Designing a minibinder against a GNAT family N-acetyltransferase

The target is a GNAT family N-acetyltransferase from Actinomycetes: MAPGGRARILAGPRRRVAPAANGRSTDDKGDGVDAAQTWRLLHGTEPVGEITVTEQDWPWLSGPFSPRPRFADFAPLFARELALVEAMATDDSAAAAEAWETAYAPITSALRLEGPDGAVAGFLLHIEDGSAWFRWHD

The starting binder is: MSVMEEVLSLFPPENREEVRRLLERYLYPLSLIRALREFIERNGLSPEELEEAKEILRRGMYYRVRRRR

In silico complex, binder last:
């Protein structure tokens, strides 16, 4: 096989479940490199902000974040979670991870993330200074 | 090579599809580390792979969490 064929090295059936199953996989459409893709952050049906995806580094997507007025209600949550996850760079204790996950729970409980193919089942999203970076699964 | 691909390379090829699904399914470090630990134990793999995976994930996730705009 030519150089590009190695991706299917998996001889086992498990390989075929690779990213294709996650909606961000088959076409790699989540990042829309040729045309910037817009992702929407929502509270219920109310827009909270939009992410224009301009970069991809699997599993992360990133780009500018355009807040709507409602975002002000959630901005403190994103500031807190980001400070706590940053602290984990030098603290690998279970207590630090629990603190961060506890701080993150209100975000996932209150907000939905919608991509080109609809709402995702789960996400990890950071927002700071007009930028967002996130990963997701379905 | 991405962070997640580095983690995959720690495991035997026959295990990589399942590890990939764990990496994709578990978004948060604590739950992911717990899932990897259980997988390693269930498959009789070395605890050293868990420690290496933890370091790779910590290094990669922390650098990616603070992206410049």
């Amino acid at each position: 096989m030519a150089p590009g064929g190695r991706a299917r090295i998996l001889a086992g059936p498990r390989r075929r479940v690779a990213p294709a199953a996650n909606g961000r996989s088959t076409d790699d459409k989540g990042d829309g490199v040729d045309a910037a893709q817009t992702w929407r952050l929502l509270h219920g049906t109310e827009p909270v902000g939009e992410i224009t995806v301009t970069e991809q580094d699997w599993p992360w997507l990133s780009g500018p974040f355009s807040p709507r007025p409602r975002f002000a209600d959630f901005a403190p949550l994103f500031a807190r979670e980001l400070a706590l996850v940053e602290a984990m760079a030098t603290d690998d204790s279970a207590a630090a991870a629990e603190a961060w996950e506890t701080a993150y729970a209100p975000i996932t409980s209150a907000l939905r993330l919608e991509g080109p193919d609809g709402a995702v089942a789960g996400f990890l999203l950071h927002i700071e200074d007009g930028s967002a970076w996130f990963r997701w699964h379905d | 090579m991405s962070v997640m691909e580095e983690v995959l390379s720690l495991f035997p090829p026959e295990n990589r599809e399942e590890v990939r699904r764990l990496l994709e399914r578990y978004l948060y470090p604590l739950s992911l580390i717990r899932a990897l630990r259980e997988f390693i134990e269930r498959n009789g793999l070395s605890p050293e792979e868990l420690e290496e995976a933890k370091e790779i994930l910590r290094r990669g996730m922390y650098y990616r969490v603070r992206r410049r705009r």

All structures and binding changes described here are computed predictions, not experimental observations.

Problem: Does the L27Q/R66H variant enhance binding of the starting binder to the target?

Solution: No, it greatly reduces predicted binding. The binder's loop residue Leu27 nestles against target Gly122, Phe123 and Arg135 through His137, while its Arg66 grazes target Trp133. The variant cannot be placed reliably. Polar glutamine may suit the leucine's site poorly, but the substitutions are not separated. The starting design remains the incumbent, the best so far and the basis of the next step.

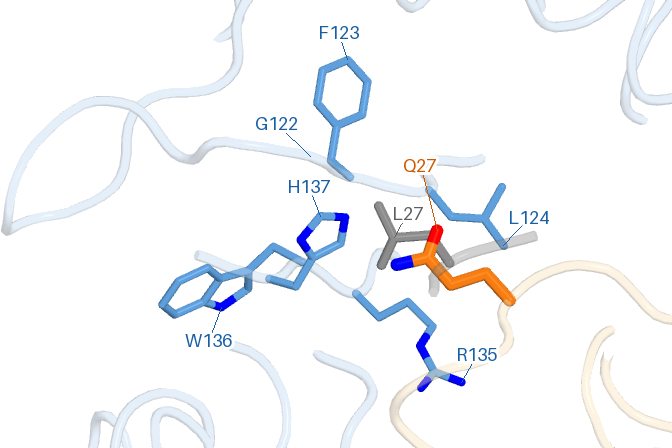
L27Q near target Phe123 and Arg135, with the old side chain gray, the new one orange and target residues blue. Each close-up shows one of several predicted models, with close polar atoms joined by dashes; the description keeps to bonds found in a majority of the models.

Problem: Is binding to the target enhanced by the L22I variant?

Solution: Yes, predicted binding is greatly enhanced. Neither leucine nor isoleucine at this position in the binder's second helix touches the target steadily. The binder shifts, however, and its Pro29 gains contact with target Ala97, so the differently branched side chain may act through internal packing. L22I is carried forward.

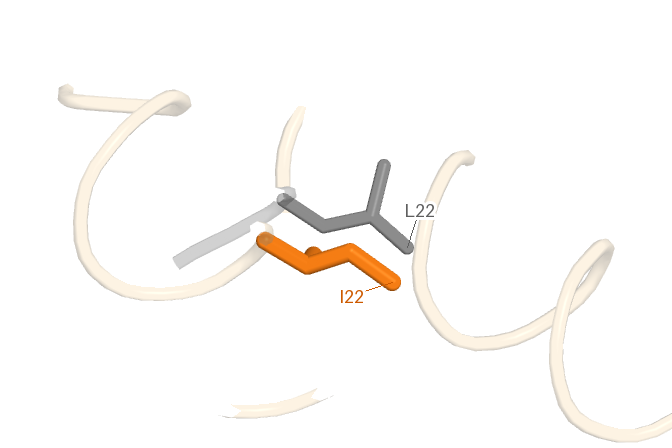
L22I, with no target residue close enough to draw.

Problem: True or false: relative to the incumbent, M61K/R68K would favor binding to the target.

Solution: False; it is predicted to disfavor binding strongly. In the binder's tail, Met61 only brushes target Trp60 and Arg135, and Arg68 has no lasting partner. These sparse contacts do not explain why the variant lacks a credible binding mode.

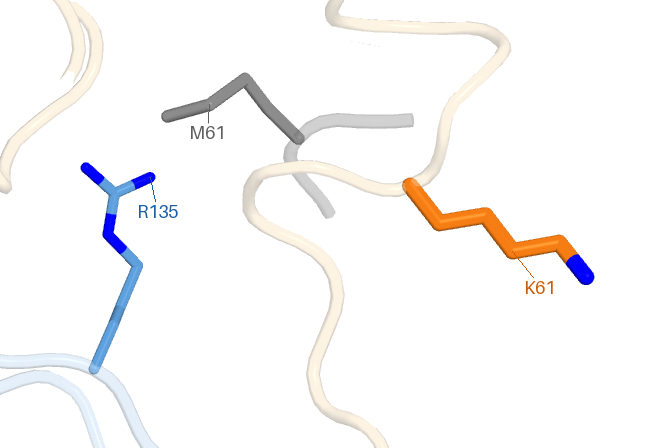
M61K beside target Arg135, with the variant overlaid on the earlier pose.

Problem: Classify the effect of R58V/R66E on binding to the target as increased, decreased, or unchanged.

Solution: Sharply decreased, in the model. Binder Arg58, in the fourth helix, hydrogen-bonds to the backbone of target Ala89 and touches Asp92; valine only skims target Met88 and Ala89. Binder Glu66 loses the arginine's contact with target Trp133, and the binder moves. Lost reach and lost positive charge near an acidic surface could both contribute.

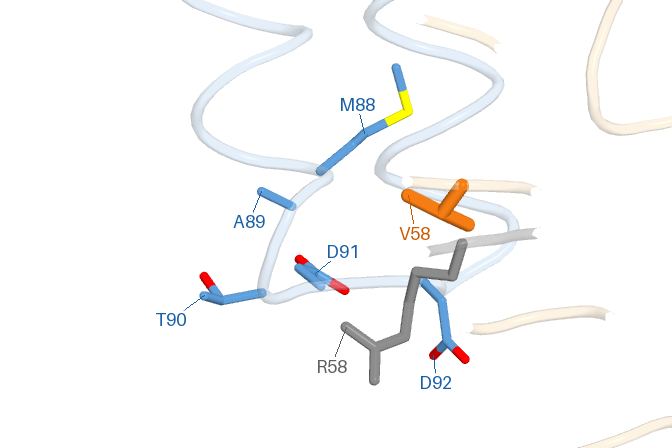
R58V beside target Met88 through Asp92.

Problem: Does the Y62W variant enhance binding of the binder to the target?

Solution: No, it reduces predicted binding. Tyr62 in the binder's tail rests against target Met88 and Trp100. Tryptophan gives up that packing and makes a backbone hydrogen bond to target His126, while binder Arg66 gains a salt bridge to target Glu55. These polar gains apparently do not repay the lost hydrophobic contact.

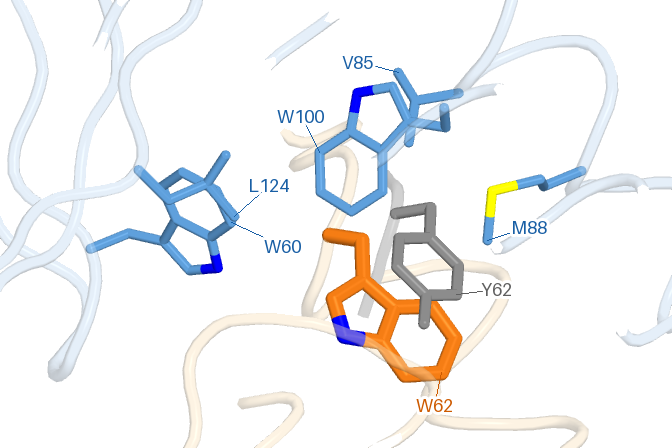
Y62W among target Trp60, Met88 and Trp100.

Problem: Is binding to the target enhanced by the L27Y/P29A variant?

Solution: No, modelled binding is greatly diminished. Binder Leu27 fits against target Phe123, Leu124 and their neighbors, and binder Pro29, opening the third helix, meets target Met88, Ala97, Trp100 and Glu101. The variant has no dependable placement. Tyrosine may be too bulky, alanine may offer too little surface and rigidity, or both.

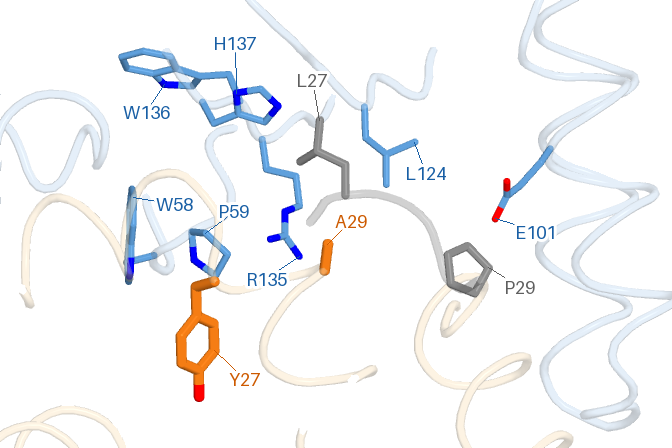
L27Y/P29A overlaid on the earlier pose, near target Trp58, Glu101, Leu124 and Arg135.

Problem: True or false: relative to the incumbent, L23E/R66V would favor binding to the target.

Solution: False; binding is expected to suffer badly. Leu23, in the binder's second helix, makes a backbone hydrogen bond to target Arg135, and binder Arg66 lies against target Trp133. No convincing complex emerges for the variant. Glutamate could make the same backbone bond, so the cost may lie in its charge or in losing the arginine.

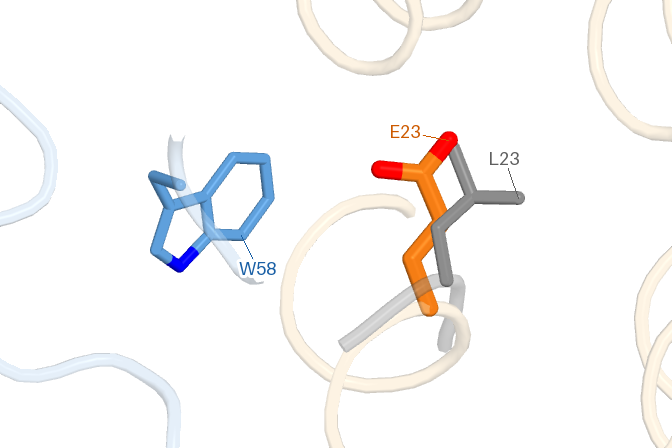
L23E near target Trp58.

Problem: Classify the effect of F39W on binding to the target as increased, decreased, or unchanged.

Solution: Greatly decreased, by prediction. Position 39, in the binder's third helix, has no persistent target contact with either ring, and binder Tyr63 even gains contact with target Ala89. The contacts do not explain the loss; the larger ring may disturb the binder's fold.

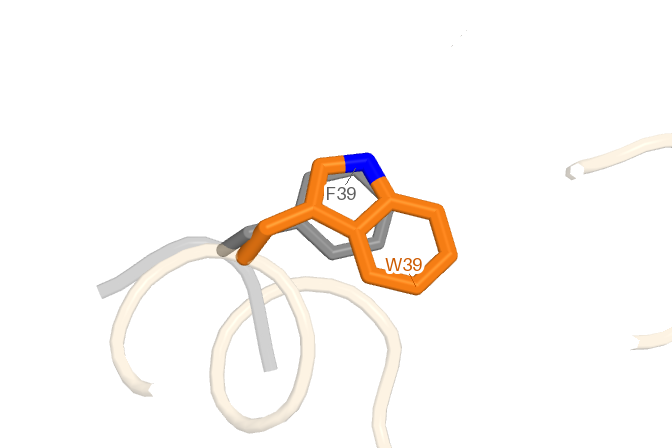
F39W, with no target residue near enough to show.

Problem: Does the R25S/P29D variant enhance binding of the binder to the target?

Solution: No, it severely reduces predicted binding. Arg25, in the binder's second helix, only grazes target His137 and Asp138, whereas binder Pro29 sits against target Met88, Ala97, Trp100 and Glu101. The variant's placement is uncertain. Aspartate plausibly suits this largely nonpolar patch and its glutamate poorly, although R25S may share the blame.

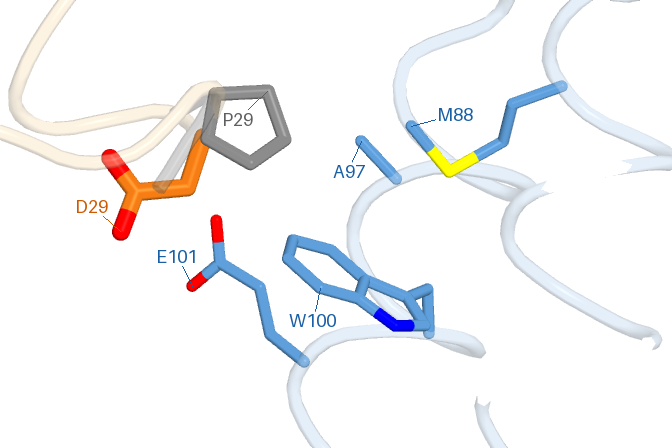
P29D overlaid on the earlier pose, among target Met88, Ala97, Trp100 and Glu101.

Problem: Is binding to the target enhanced by the M61V variant?

Solution: No, predicted binding is diminished. Valine loses the light touch of binder Met61 on target Trp60 and Arg135. The binder repositions, and its Glu5 meets target Trp58. A long, flexible, uncharged side chain may fit this part of the tail better.

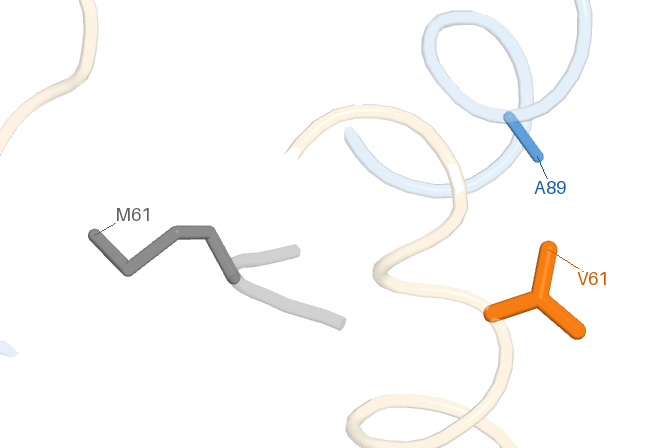
M61V near target Ala89, with the old binder overlaid on the new pose.

Problem: True or false: relative to the incumbent, Y28F/L30E would favor binding to the target.

Solution: False; it is predicted to disfavor binding. At binder loop position 28, phenylalanine keeps contact with target Trp100, Glu101, Tyr104 and Leu124 but, lacking the hydroxyl, loses the hydrogen bond to the target's Phe123 backbone. Leu30, in the binder's third helix, lies against target Ala97, Glu98 and Glu101, with a backbone hydrogen bond to the last. Glutamate makes only glancing contacts, and the binder shifts. Charge repulsion is a plausible cause, though it is not isolated.

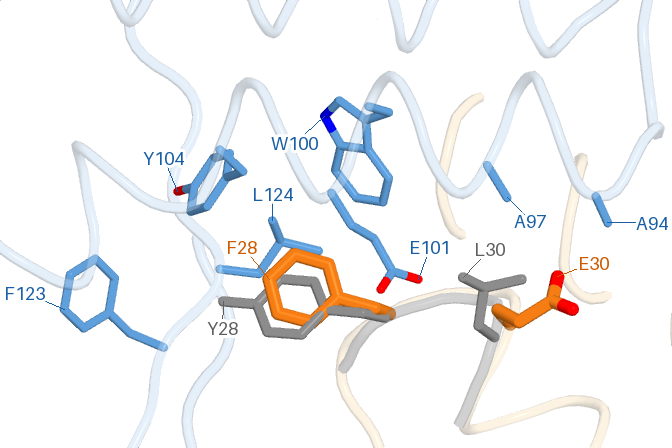
Y28F/L30E near target Ala97, Trp100, Glu101, Tyr104 and Phe123.

Problem: Classify the effect of L27Y/V65G on binding to the target as increased, decreased, or unchanged.

Solution: Steeply decreased, in the model, with no trustworthy docked arrangement. Binder Val65 has no steady target partner, so suspicion falls on replacing Leu27 beside target Phe123 and Leu124. Both tyrosine variants fare alike, but each has a second substitution, and glycine could loosen the tail.

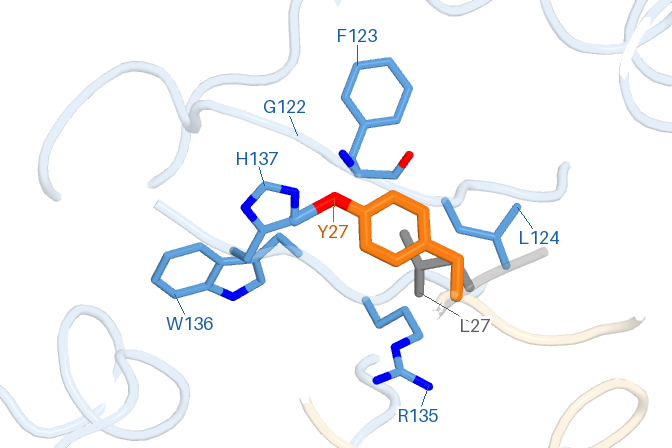
L27Y among target Phe123, Leu124, Arg135 and His137.

Problem: Does the M61V/R66Q variant enhance binding of the binder to the target?

Solution: No, it greatly reduces computed binding. Binder Val61 skims target Trp60 and Leu124, while binder Gln66 loses the contact with target Trp133. Since M61V alone costs less, R66Q probably adds harm, perhaps because neutral glutamine cannot match arginine's attraction to an aromatic ring.

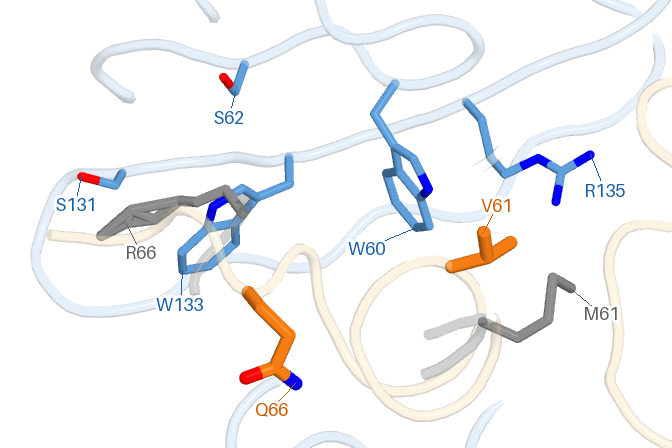
M61V/R66Q near target Trp60, Trp133 and Arg135.

Problem: Is binding to the target enhanced by the R66F variant?

Solution: No, predicted binding is much diminished. Binder residue 66 leaves target Trp133 for Val85 and Glu86. Binder Leu27 gains target Trp136, but binder Pro29 loses target Ala97. This step isolates position 66 and suggests that arginine helps orient the tail in a way phenylalanine cannot.

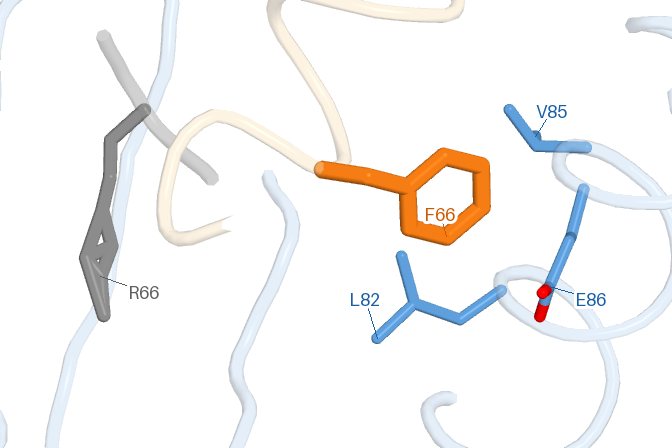
R66F near target Leu82, Val85 and Glu86, with the old binder overlaid on the new pose.

Problem: True or false: relative to the incumbent, L27G would favor binding to the target.

Solution: False; it is expected to disfavor binding heavily. Glycine removes the binder side chain that meets target Gly122, Phe123, Leu124, Arg135 and His137, and no well-defined complex remains. Leu27 appears to be an anchor, though added loop flexibility may also matter.

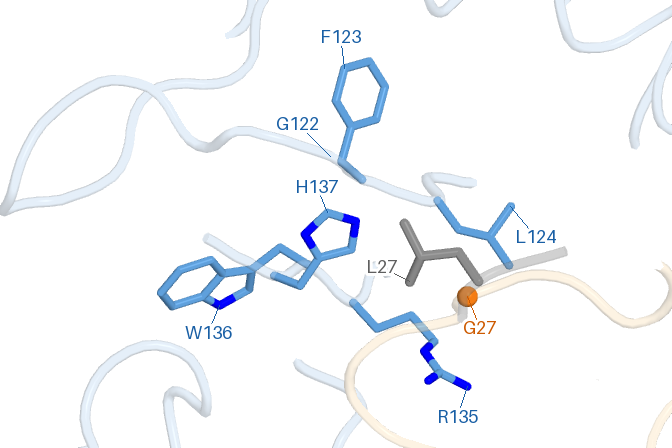
L27G overlaid on the earlier pose, beside target Phe123, Leu124, Arg135 and His137.

Problem: Classify the effect of M1Q/L30K on binding to the target as increased, decreased, or unchanged.

Solution: Decreased, by prediction. Binder position 1 has no stable contact either way. Binder Lys30 keeps the backbone hydrogen bond to target Glu101 and forms a salt bridge with Glu98, but the pose changes and binder residues 29 and 30 both lose target Ala97. Together with the glutamate variant, this suggests that leucine's nonpolar contact outweighs either charge, though neither is tested alone.

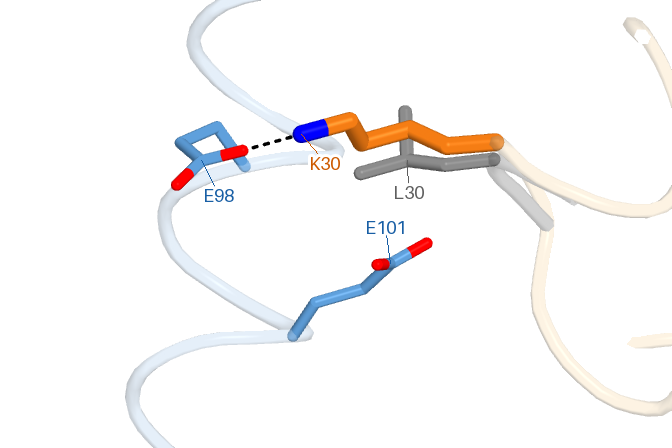
L30K beside target Glu98 and Glu101, with the old binder overlaid on the new pose.

Problem: Does the R20L/Y28M variant enhance binding of the binder to the target?

Solution: Yes, it enhances predicted binding. In the binder's second helix, Leu20 meets target Trp58, whereas arginine had no steady partner. Binder Met28 keeps target Trp100, Glu101 and Tyr104 but gives up Leu124 and the hydrogen bond to Phe123. Binder Glu5 and Met61 gain contact with target Trp58 and Arg135, respectively, and binder Arg64 forms a salt bridge with target Glu55. Covering Trp58 with leucine may help, but neither substitution can be credited alone. Both are carried forward.

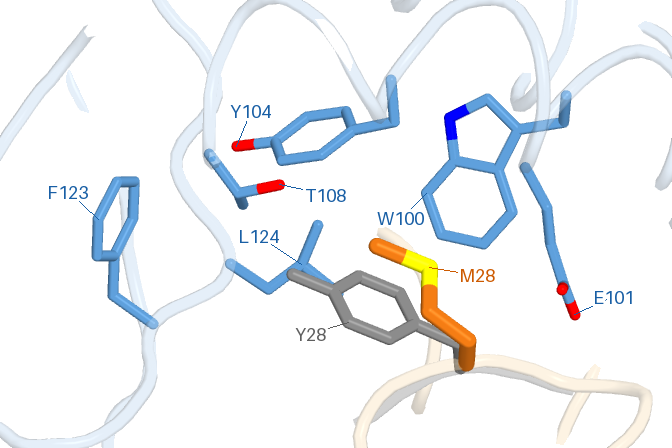
Y28M among target Trp100, Glu101, Tyr104 and Phe123.

Problem: Is binding to the target enhanced by the G60A/Y62I variant?

Solution: No, modelled binding is greatly diminished. In the binder's tail, Ala60 loses glycine's backbone hydrogen bond to target Trp60, and binder Ile62 trades target Met88, Trp100 and His126 for Ala89. The binder shifts and its Met61 releases target Arg135, with new polar contacts elsewhere apparently failing to compensate. The tail may need glycine's backbone freedom, tyrosine's ring, or both.

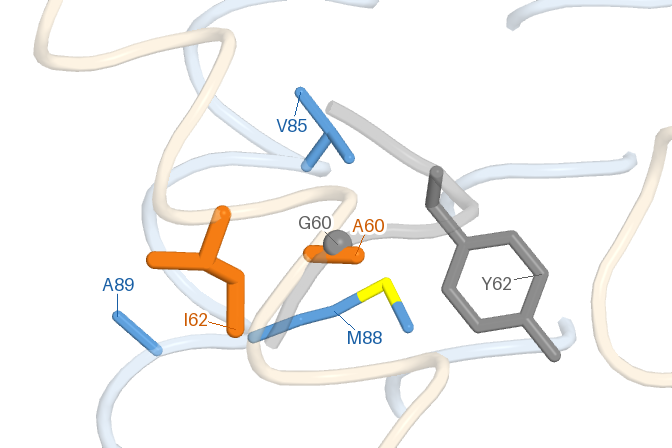
G60A/Y62I near target Val85, Met88 and Ala89, with the old binder overlaid on the new pose.

The best design overall carries R20L/L22I/Y28M, has a confidently modelled interface, and is predicted to bind far better than the start: MSVMEEVLSLFPPENREEVLRILERYLMPLSLIRALREFIERNGLSPEELEEAKEILRRGMYYRVRRRR

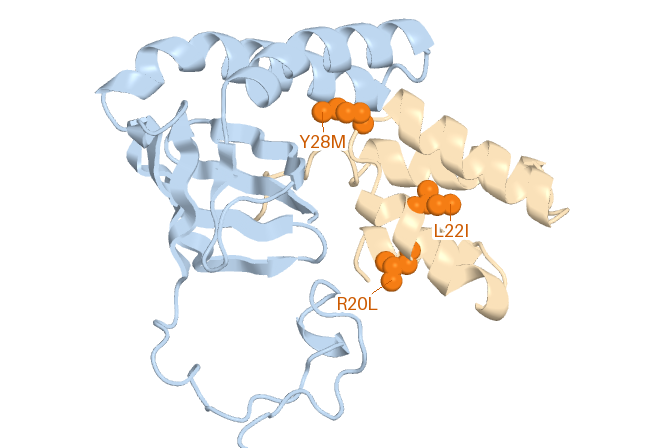
The final complex, with the target pale blue, the binder pale orange and the R20L/L22I/Y28M side chains as orange spheres.

The predictions favor a nonpolar run at binder positions 27 to 30: leucine against target Phe123 and Arg135, methionine against target Trp100 and Tyr104, proline against target Met88 and Ala97, and leucine beside target Ala97 and Glu101. They also favor isoleucine at binder position 22, apparently indirectly, and leucine at 20, which joins binder Met4 on target Trp58 but is tested only together with Met28.

In the binder's tail, they favor keeping Gly60 by target Trp60, Met61 by target Arg135, Tyr62 against target Met88 and Trp100, and arginines at 64 and 66 by target Trp133 and the acidic Glu55, Asp57 and Glu128. They disfavor removing the binder's Leu27 side chain, replacing its Arg66, or putting tryptophan at 39 or 62. On the weaker evidence of paired substitutions, they also argue against glutamine or tyrosine at 27 and charged side chains at 23, 29, 30 or 61.